Q: What are the target and the starting design?

A: The target is a plant leucine-rich repeat-containing protein, possibly just one domain of it: MWNNISGEIPVEIGNITSLELIFLSGNELTGAVPEQLGFLPNLRIMQIDDNKLSGPIPLSFANLNKTKHFHMNNNSLSGQIPAELSKLPNLIHLLLDNNNFSGILPPELSKTPNLTILYAFLFCPMCIVT

The starting binder is an antibody Fv: VH: QVQLVQSGAEVKKPGSSVKVSCKASGGFTEDLIISWVRQAPGQGLEWMGGILPEYGFANYAQKFQGRVTITADESTSTAYMELSSLRSEDTAVYYCARSEYYSEDGNSIWGQGTMVTVSS VL: DIQMTQSPSTLSASVGDRVTITCRASRDITFFLAWYQQKPGKAPKLLIYLANKLQSGVPSRFSGSGSGTEFTLTISSLQPDDFATYYCQQDYRQLLYTFGGGTKVEIK

Predicted structure:
């Protein structure tokens, strides 16, 4: 965490099915977020914030049924925020601020069962308690 | 009620190591973080490192990389901080504190502190 | 590591004064900032978490404000029990926390 690691996130990380934690925050990582990270059945924390990642949030992330914390803020992510994230049963914190997302915040996120913090755009409050 | 109880004061010589324990009376819960914070006499608080005992994952402030090792024993609900190659500047009170990973509650529970004195 | 800069380092005030302590982060930490009070010989006591939320049992004369890189702790009417040292702490980067240098509030 918080190093000068560069390059892209390897798609092969998605083959490590026992993986529970991804801590890649504060590096120089580039390229798209691999959809293969959404195939990690035991992942509980995804912390990839503060990098130079680009492209959309993969739709496969809606399969991360054990994940409590999605921290993808401070990157160059783009596209629309997937409404399907509202179906994640254990999601507590969703940090997406300081990116290049377009469109509106999906209203379906208000129905995310355990979500307590949502920060998506410059004007989104830090602590959305549901 | 959760409490953090630390081991007793220690007097050490330069170049040696110290290992301080921190027992969580309520046990280790899901997403628990145990942090180690020190304070030299008359100085401010200095975060040294912390651990997620559930995963055995520890991380350290850059200043302490290579000298500090933080571990946890889930069976005894005890975290440990070991500081090696001690110098006189390491004379301080060492605290453990608990929080939860991205908790909304902050660090509301602190151990009583352990005085470590490094002298010849 | 995220650097936290507190000002002033020492502040002289009288009972009844409004006291303001500032904390600046080296980068945007959104709202992930806590304030602690510490008296000599004691462990720190949490006052404020998430920049502006008052910990249970803390008097309402304490308040926190700010976001991003600039944060303020305010004591609306200083009481004798409030002469202490105050620390900010970022918890934006979990398992890599940072304290500010502290602000000692002294009797004028």
């Amino acid at each position: 965490m918080w190093n000068n690691i560069s390059g892209e996130i390897p798609v092969e990380i998605g083959n490590i099915t026992s993986l529970e934690l991804i801590f890649l925050s504060g590096n120089e990582l580039t390229g798209a977020v691999p959809e293969q990270l959404g195939f990690l059945p035991n992942l509980r924390i995804m912390q990839i914030d503060d990098n130079k990642l680009s492209g959309p949030i993969p739709l496969s992330f809606a399969n991360l049924n054990k994940t409590k914390h999605f921290h993808m803020n401070n990157n160059s992510l783009s596209g629309q925020i997937p409404a399907e994230l509202s179906k994640l049963p254990n999601l507590i914190h969703l940090l997406l601020d300081n990116n290049n997302f377009s469109g509106i915040l999906p209203p379906e996120l208000s129905k995310t069962p355990n979500l307590t913090i949502l920060y998506a755009f410059l004007f989104c409050p830090m602590c959305i308690v549901t | 009620q959760v409490q953090l109880v630390q081991s007793g004061a220690e007097v050490k010589k330069p170049g040696s190591s110290v290992k301080v324990s921190c027992k969580a009376s309520g046990g280790f819960t899901e997403d628990l973080i145990i942090s180690w914070v020190r304070q030299a006499p008359g100085q401010g608080l200095e975060w040294m490192g912390g651990i997620l005992p559930e995963y055995g994952f520890a991380n350290y402030a850059q200043k302490f990389q290579g000298r500090v090792t933080i571990t946890a024993d889930e069976s005894t609900s005890t975290a440990y901080m070991e500081l090696s190659s001690l110098r006189s500047e390491d004379t301080a009170v060492y605290y453990c504190a608990r929080s939860e990973y991205y908790s909304e509650d902050g660090n509301s529970i602190w151990g009583q502190g352990t005085m470590v004195t490094v002298s010849s | 590591d995220i650097q936290m800069t507190q000002s002033p380092s020492t502040l002289s005030a009288s009972v009844g004064d409004r006291v303001t302590i500032t904390c600046r982060a080296s980068r945007d930490i959104t709202f992930f900032l806590a304030w602690y009070q510490q008296k000599p010989g004691k462990a720190p006591k949490l006052l404020i978490y998430l920049a502006n939320k008052l910990q249970s049992g803390v008097p309402s004369r304490f308040s926190g404000s700010g976001s991003g890189t600039e944060f303020t702790l305010t004591i609306s009417s200083l009481q004798p029990d409030d002469f202490a040292t105050y620390y900010c702490q970022q918890d934006y980067r979990q398992l890599l926390y940072t304290f500010g240098g502290g602000t000692k509030v002294e009797i004028k």

Every structure and every effect on binding described here is computed, not measured. H: and L: mark the binder's heavy and light chains, each numbered sequentially; unprefixed residues belong to the target.

Q: How does the antibody sit?

A: Acidic residues in CDR-H1 and CDR-H2 pair with target Arg44 and Lys68. CDR-H2 also covers Leu21 and Phe23, while CDR-H3 lies against His69, His71 and Ile117. The light chain reaches Trp2, Asp50 and Asn74.

Q: What happens with H:Tyr102 to His and L:Thr30 to Lys?

A: Predicted binding is improved, and both substitutions are kept. In CDR-H3, position 102 trades contact with target His71 for His69. In CDR-L1, the threonine only grazes Asp97, whereas the longer, positive lysine forms a salt bridge with it, hydrogen-bonds to Asn74 and lies against Asn73 and Tyr119. That looks favorable, though this variant cannot separate the two changes.

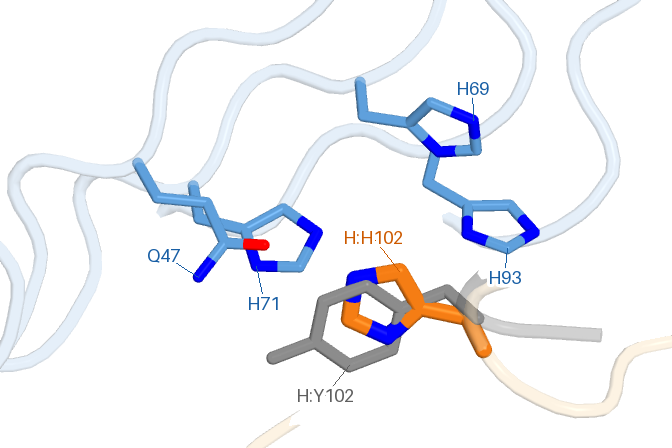
H:Tyr102 to His near target His69 and His71, with the old side chain gray, the new one orange and target residues blue. Only one of the repeated predictions is pictured each time, with dashes for its possible hydrogen bonds; some don't hold up in repeat predictions, and the text doesn't count them.

Q: And L:Phe31 to Tyr with L:Tyr92 to Leu?

A: The pair reduces predicted binding. Either ring at CDR-L1 position 31 rests on target Tyr119. In CDR-L3, leucine cannot make the tyrosine's hydrogen bonds to Asp50 and Asn73, and only brushes His71 and Leu95. Losing that polar link is a plausible cause.

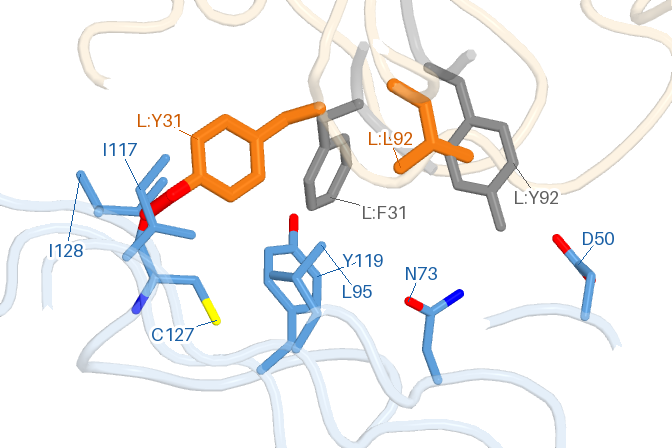
L:Phe31 to Tyr and L:Tyr92 to Leu, with target Asp50, Asn73 and Tyr119.

Q: What does L:Arg93 to Gln do?

A: Predicted binding is unchanged, so arginine stays. Glutamine keeps this CDR-L3 position against target Trp2 but gives up salt bridges to Asp49 and Asp50. Those apparently add little, perhaps because water competes for the charges.

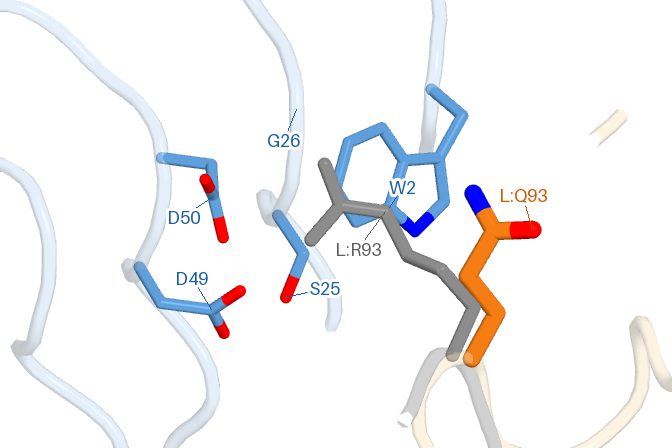
L:Arg93 to Gln beside target Trp2, Asp49 and Asp50.

Q: How about H:Asp31 to Tyr and H:Tyr101 to Leu?

A: They leave predicted binding about level and are not adopted. In CDR-H1, a salt bridge to target Lys68 gives way to ring contacts with Arg44 and Lys68. In CDR-H3, leucine retains Phe23 and Ile45 but loses His69 and the hydrogen bond to Gln47. Both changes may be mild, or they may offset each other.

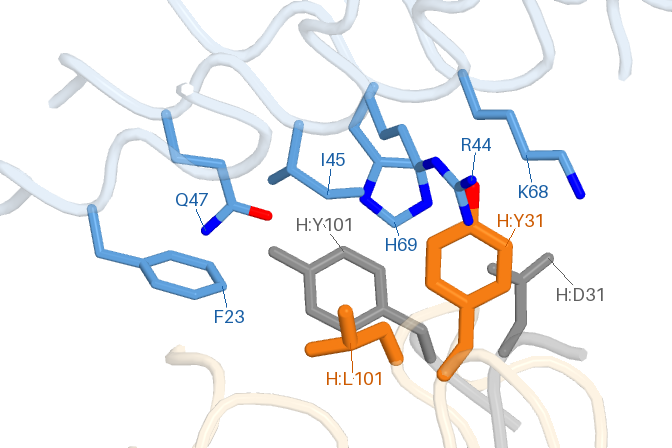
H:Asp31 to Tyr and H:Tyr101 to Leu among target Arg44, Ile45, Gln47 and Lys68.

Q: What about H:Phe57 to Tyr with L:Leu96 to Tyr?

A: Again predicted binding is unchanged, and neither is kept. The CDR-H2 ring stays on target Phe23 but leaves Leu21. In CDR-L3, leucine touches Trp2, while tyrosine finds no lasting partner. Neither lost contact seems essential.

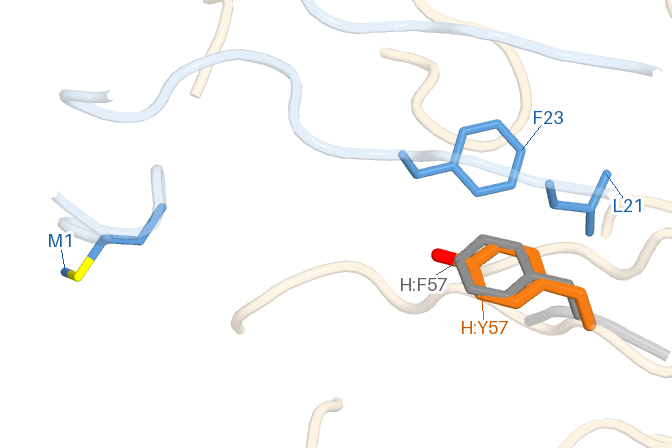
H:Phe57 to Tyr near target Leu21 and Phe23.

Q: How do H:Tyr55 to Arg and L:Asp28 to Glu fare?

A: Predicted binding is reduced. Arginine in CDR-H2 keeps the contacts with target Glu20 and Leu21 and adds a salt bridge to Glu20, but loses the tyrosine's contact with Arg44. A positive charge near Arg44 may be unwelcome. The CDR-L1 substitution, which loses a faint contact with Asn98, could also contribute.

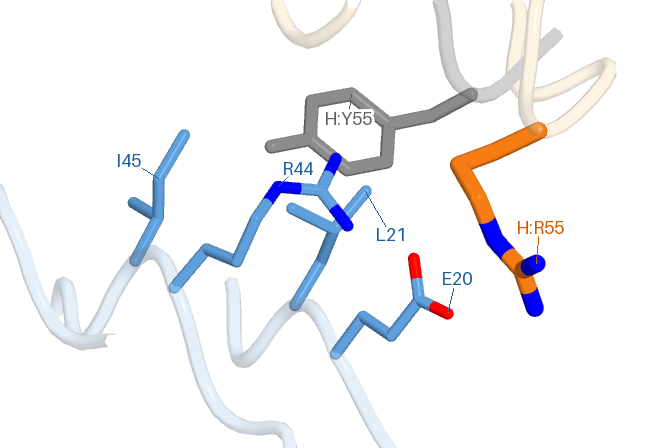
H:Tyr55 to Arg with target Glu20, Leu21 and Arg44.

Q: And H:Glu100 to Leu with H:His102 to Tyr?

A: There is no real change in predicted binding, so the best design so far stands. Neither residue at CDR-H3 position 100 holds the target. The restored tyrosine swaps His69 for His71 and His93, with a backbone hydrogen bond to the latter. Either ring seems acceptable, which points toward L:Lys30 as the source of the earlier gain.

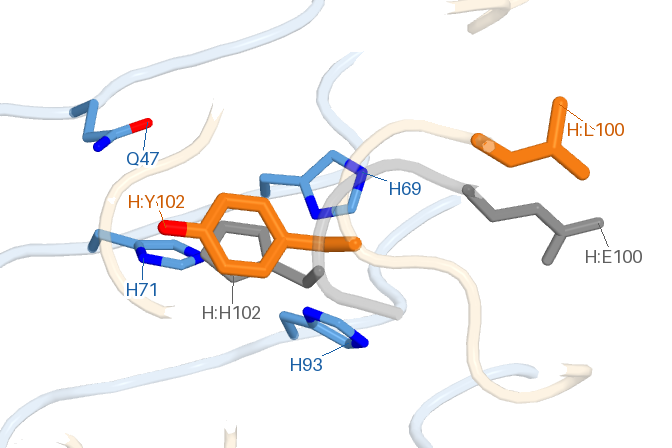
H:Glu100 to Leu and H:His102 to Tyr, with target His69, His71 and His93.

Q: What of H:Asp31 to Tyr alongside L:Asp28 to Arg?

A: This combination reduces predicted binding. Tyrosine again replaces the salt bridge to target Lys68, lying against Arg44, Ile45 and Lys68. The arginine leaves Asn98 and just reaches Phe123, while L:Arg93 loses its bridge to Asp50. Since H:Tyr31 is tolerated in another pairing, suspicion falls on the charge reversal, but the contacts do not settle it.

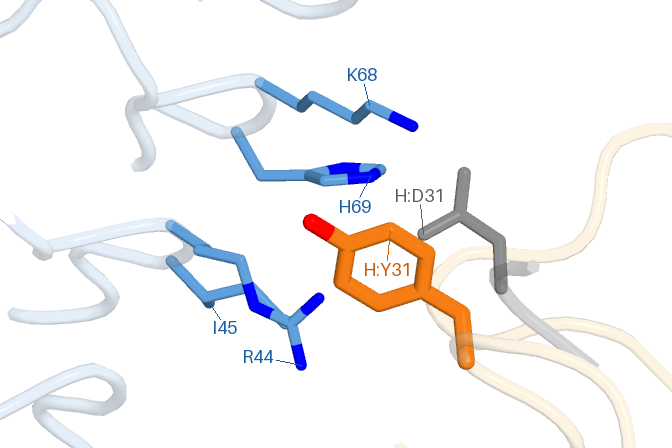
H:Asp31 to Tyr beside target Arg44, Ile45 and Lys68.

Q: What does L:Phe31 to Met do?

A: It improves predicted binding and joins the best design so far. Phenylalanine rests on target Tyr119, whereas methionine reaches Cys127, and neighboring L:Lys30 gains contact with Leu95. A flexible, nonpolar chain may fit here more easily than a rigid ring.

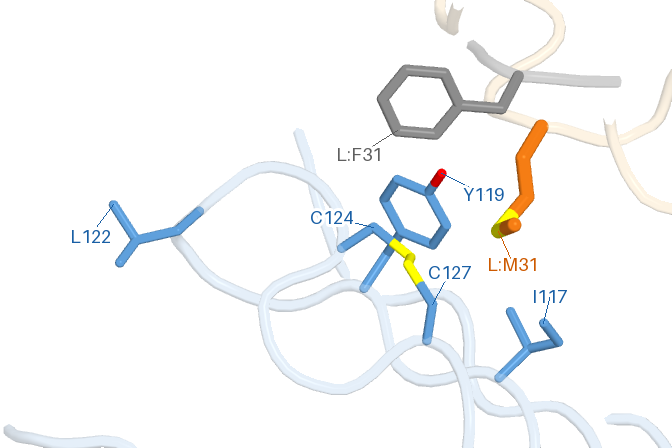
L:Phe31 to Met near target Tyr119 and Cys127.

Q: And H:Glu104 to Tyr with L:Tyr92 to His?

A: Predicted binding is reduced. In CDR-H3, a hydrogen bond to target Thr116 is exchanged for ring contacts with His93 and Ile117. The shorter histidine loses the hydrogen bond to Asn73 and only skims it and Asp50. Several contacts elsewhere also disappear, so either substitution could be responsible.

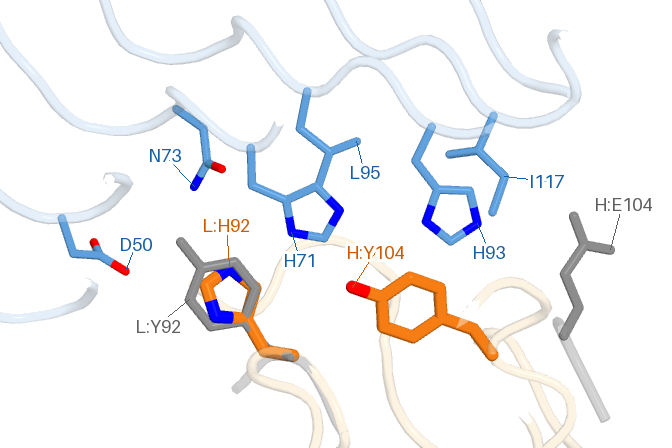
H:Glu104 to Tyr and L:Tyr92 to His, with the old binder laid onto the new pose, near target Asp50, Asn73, His93 and Ile117.

Q: What comes of H:Tyr101 to Leu and H:Ser103 to Tyr?

A: Predicted binding is greatly improved, and both are carried forward. The small serine has no steady contact, but tyrosine extends from CDR-H3 onto target His93 and Ile117. Leucine keeps Ile45, lets go of Phe23 and Gln47, and makes a backbone hydrogen bond to His69. L:Gln94 now hydrogen-bonds to Gln47 instead. Covering more strand surface probably helps, although the substitutions may work together.

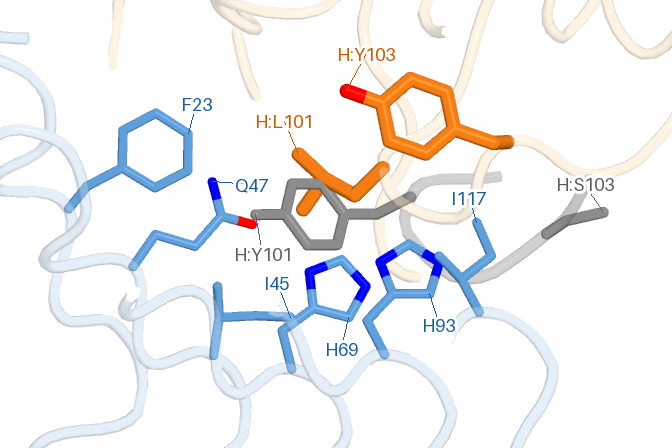
H:Tyr101 to Leu and H:Ser103 to Tyr against target Ile45, His69, His93 and Ile117.

Q: What about L:Lys30 to Met?

A: That reduces predicted binding. Methionine lies against the same target residues, Asn73, Asp97 and Tyr119, but forms neither the salt bridge to Asp97 nor the hydrogen bond to Asn74. With length roughly preserved, this single substitution suggests that the charged tip matters.

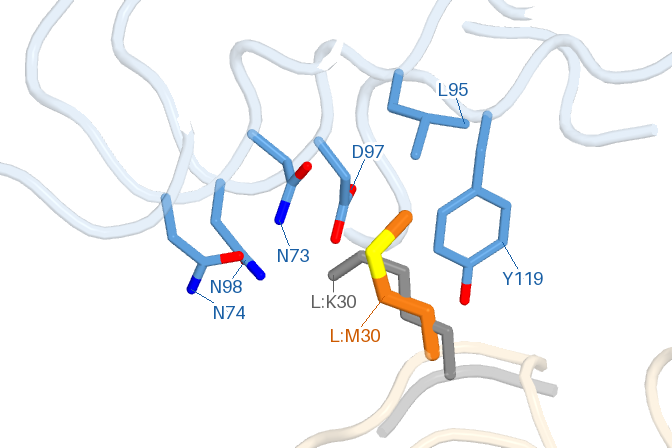
L:Lys30 to Met among target Asn73, Asn74, Asp97 and Tyr119.

Q: How do H:Asn59 to Ser and L:Tyr92 to Arg turn out?

A: Predicted binding is reduced here too. CDR-H2 position 59 has only glancing contacts, keeping target Met1 and losing Trp2. Arginine gains a salt bridge to Asp50 and a hydrogen bond to Asn74, but loses the ring's fit against Asp50 and the bond to Asn73. The L:Gln94 bond to Gln47 also goes. A complementary charge may not make up for tyrosine's shape.

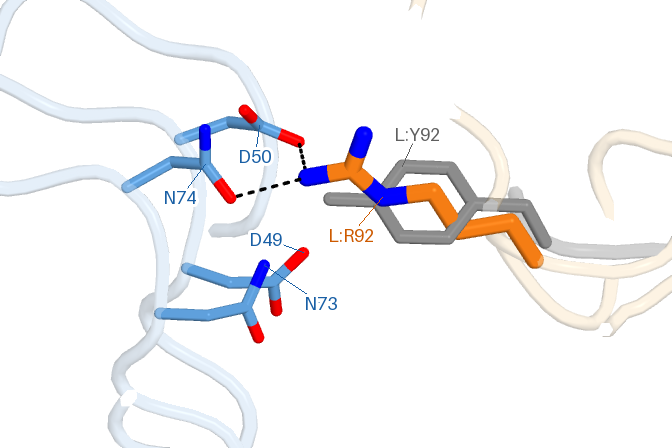
L:Tyr92 to Arg beside target Asp50, Asn73 and Asn74.

Q: And H:Tyr103 to Glu with L:Lys30 to Arg?

A: Predicted binding is sharply reduced. Glutamate loses target Ile117 and hardly reaches His93, and H:His102 loses a hydrogen bond to His69. Arginine preserves lysine's bonds to Asn74 and Asp97, though with less close packing. Replacing a ring with a charge beside nonpolar Ile117 is the likelier cause, but it is not isolated.

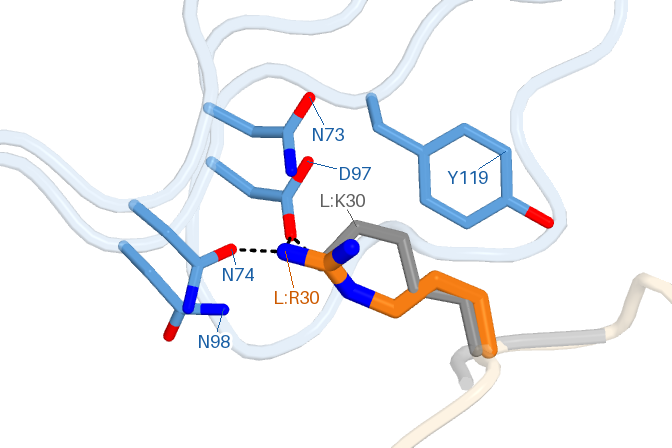
L:Lys30 to Arg near target Asn74, Asp97 and Tyr119.

Q: Which design is best overall?

A: It combines H:Tyr101 to Leu, H:Tyr102 to His, H:Ser103 to Tyr, L:Thr30 to Lys and L:Phe31 to Met. Its predicted binding is greatly improved over the start, and its interface is modelled with confidence: VH: QVQLVQSGAEVKKPGSSVKVSCKASGGFTEDLIISWVRQAPGQGLEWMGGILPEYGFANYAQKFQGRVTITADESTSTAYMELSSLRSEDTAVYYCARSELHYEDGNSIWGQGTMVTVSS VL: DIQMTQSPSTLSASVGDRVTITCRASRDIKMFLAWYQQKPGKAPKLLIYLANKLQSGVPSRFSGSGSGTEFTLTISSLQPDDFATYYCQQDYRQLLYTFGGGTKVEIK

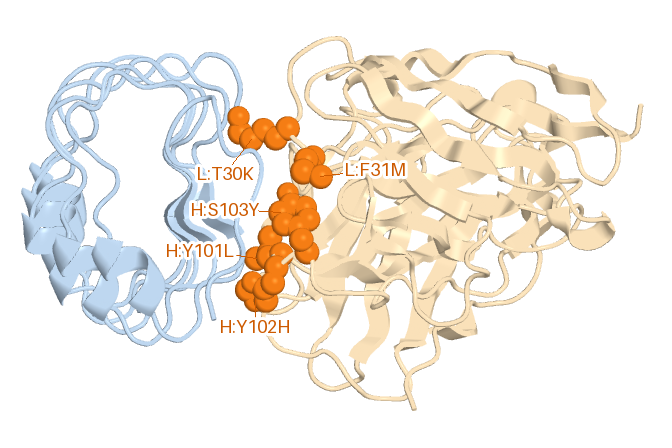
The whole final complex, with the target pale blue, the binder pale orange and side chains that differ from the start as orange spheres.

Q: So what does this target want from a binder?

A: The predictions favor a CDR-H3 that covers the strands: leucine at H:101 on target Ile45, a ring at H:102, and tyrosine at H:103 on His93 and Ile117. In CDR-L1 they favor lysine at L:30, linked to Asp97 and Asn74, and flexible methionine at L:31. Around these, the modelled interface retains acidic H:Glu30, H:Asp31 and H:Glu54 facing the Arg44 and Lys68 patch, aromatic H:Tyr55 and H:Phe57 over Leu21 and Phe23, and L:Tyr92 bonded to Asp50 and Asn73.

The predictions argue against removing the charge at L:30. Less firmly, because the evidence comes from paired substitutions, they disfavor an acid at H:103, arginine at H:55, and replacing L:Asp28 or L:Tyr92. Salt bridges alone are a poor guide: those of L:Arg93 appear dispensable, and the variants that add one at H:55 or L:92 have reduced predicted binding.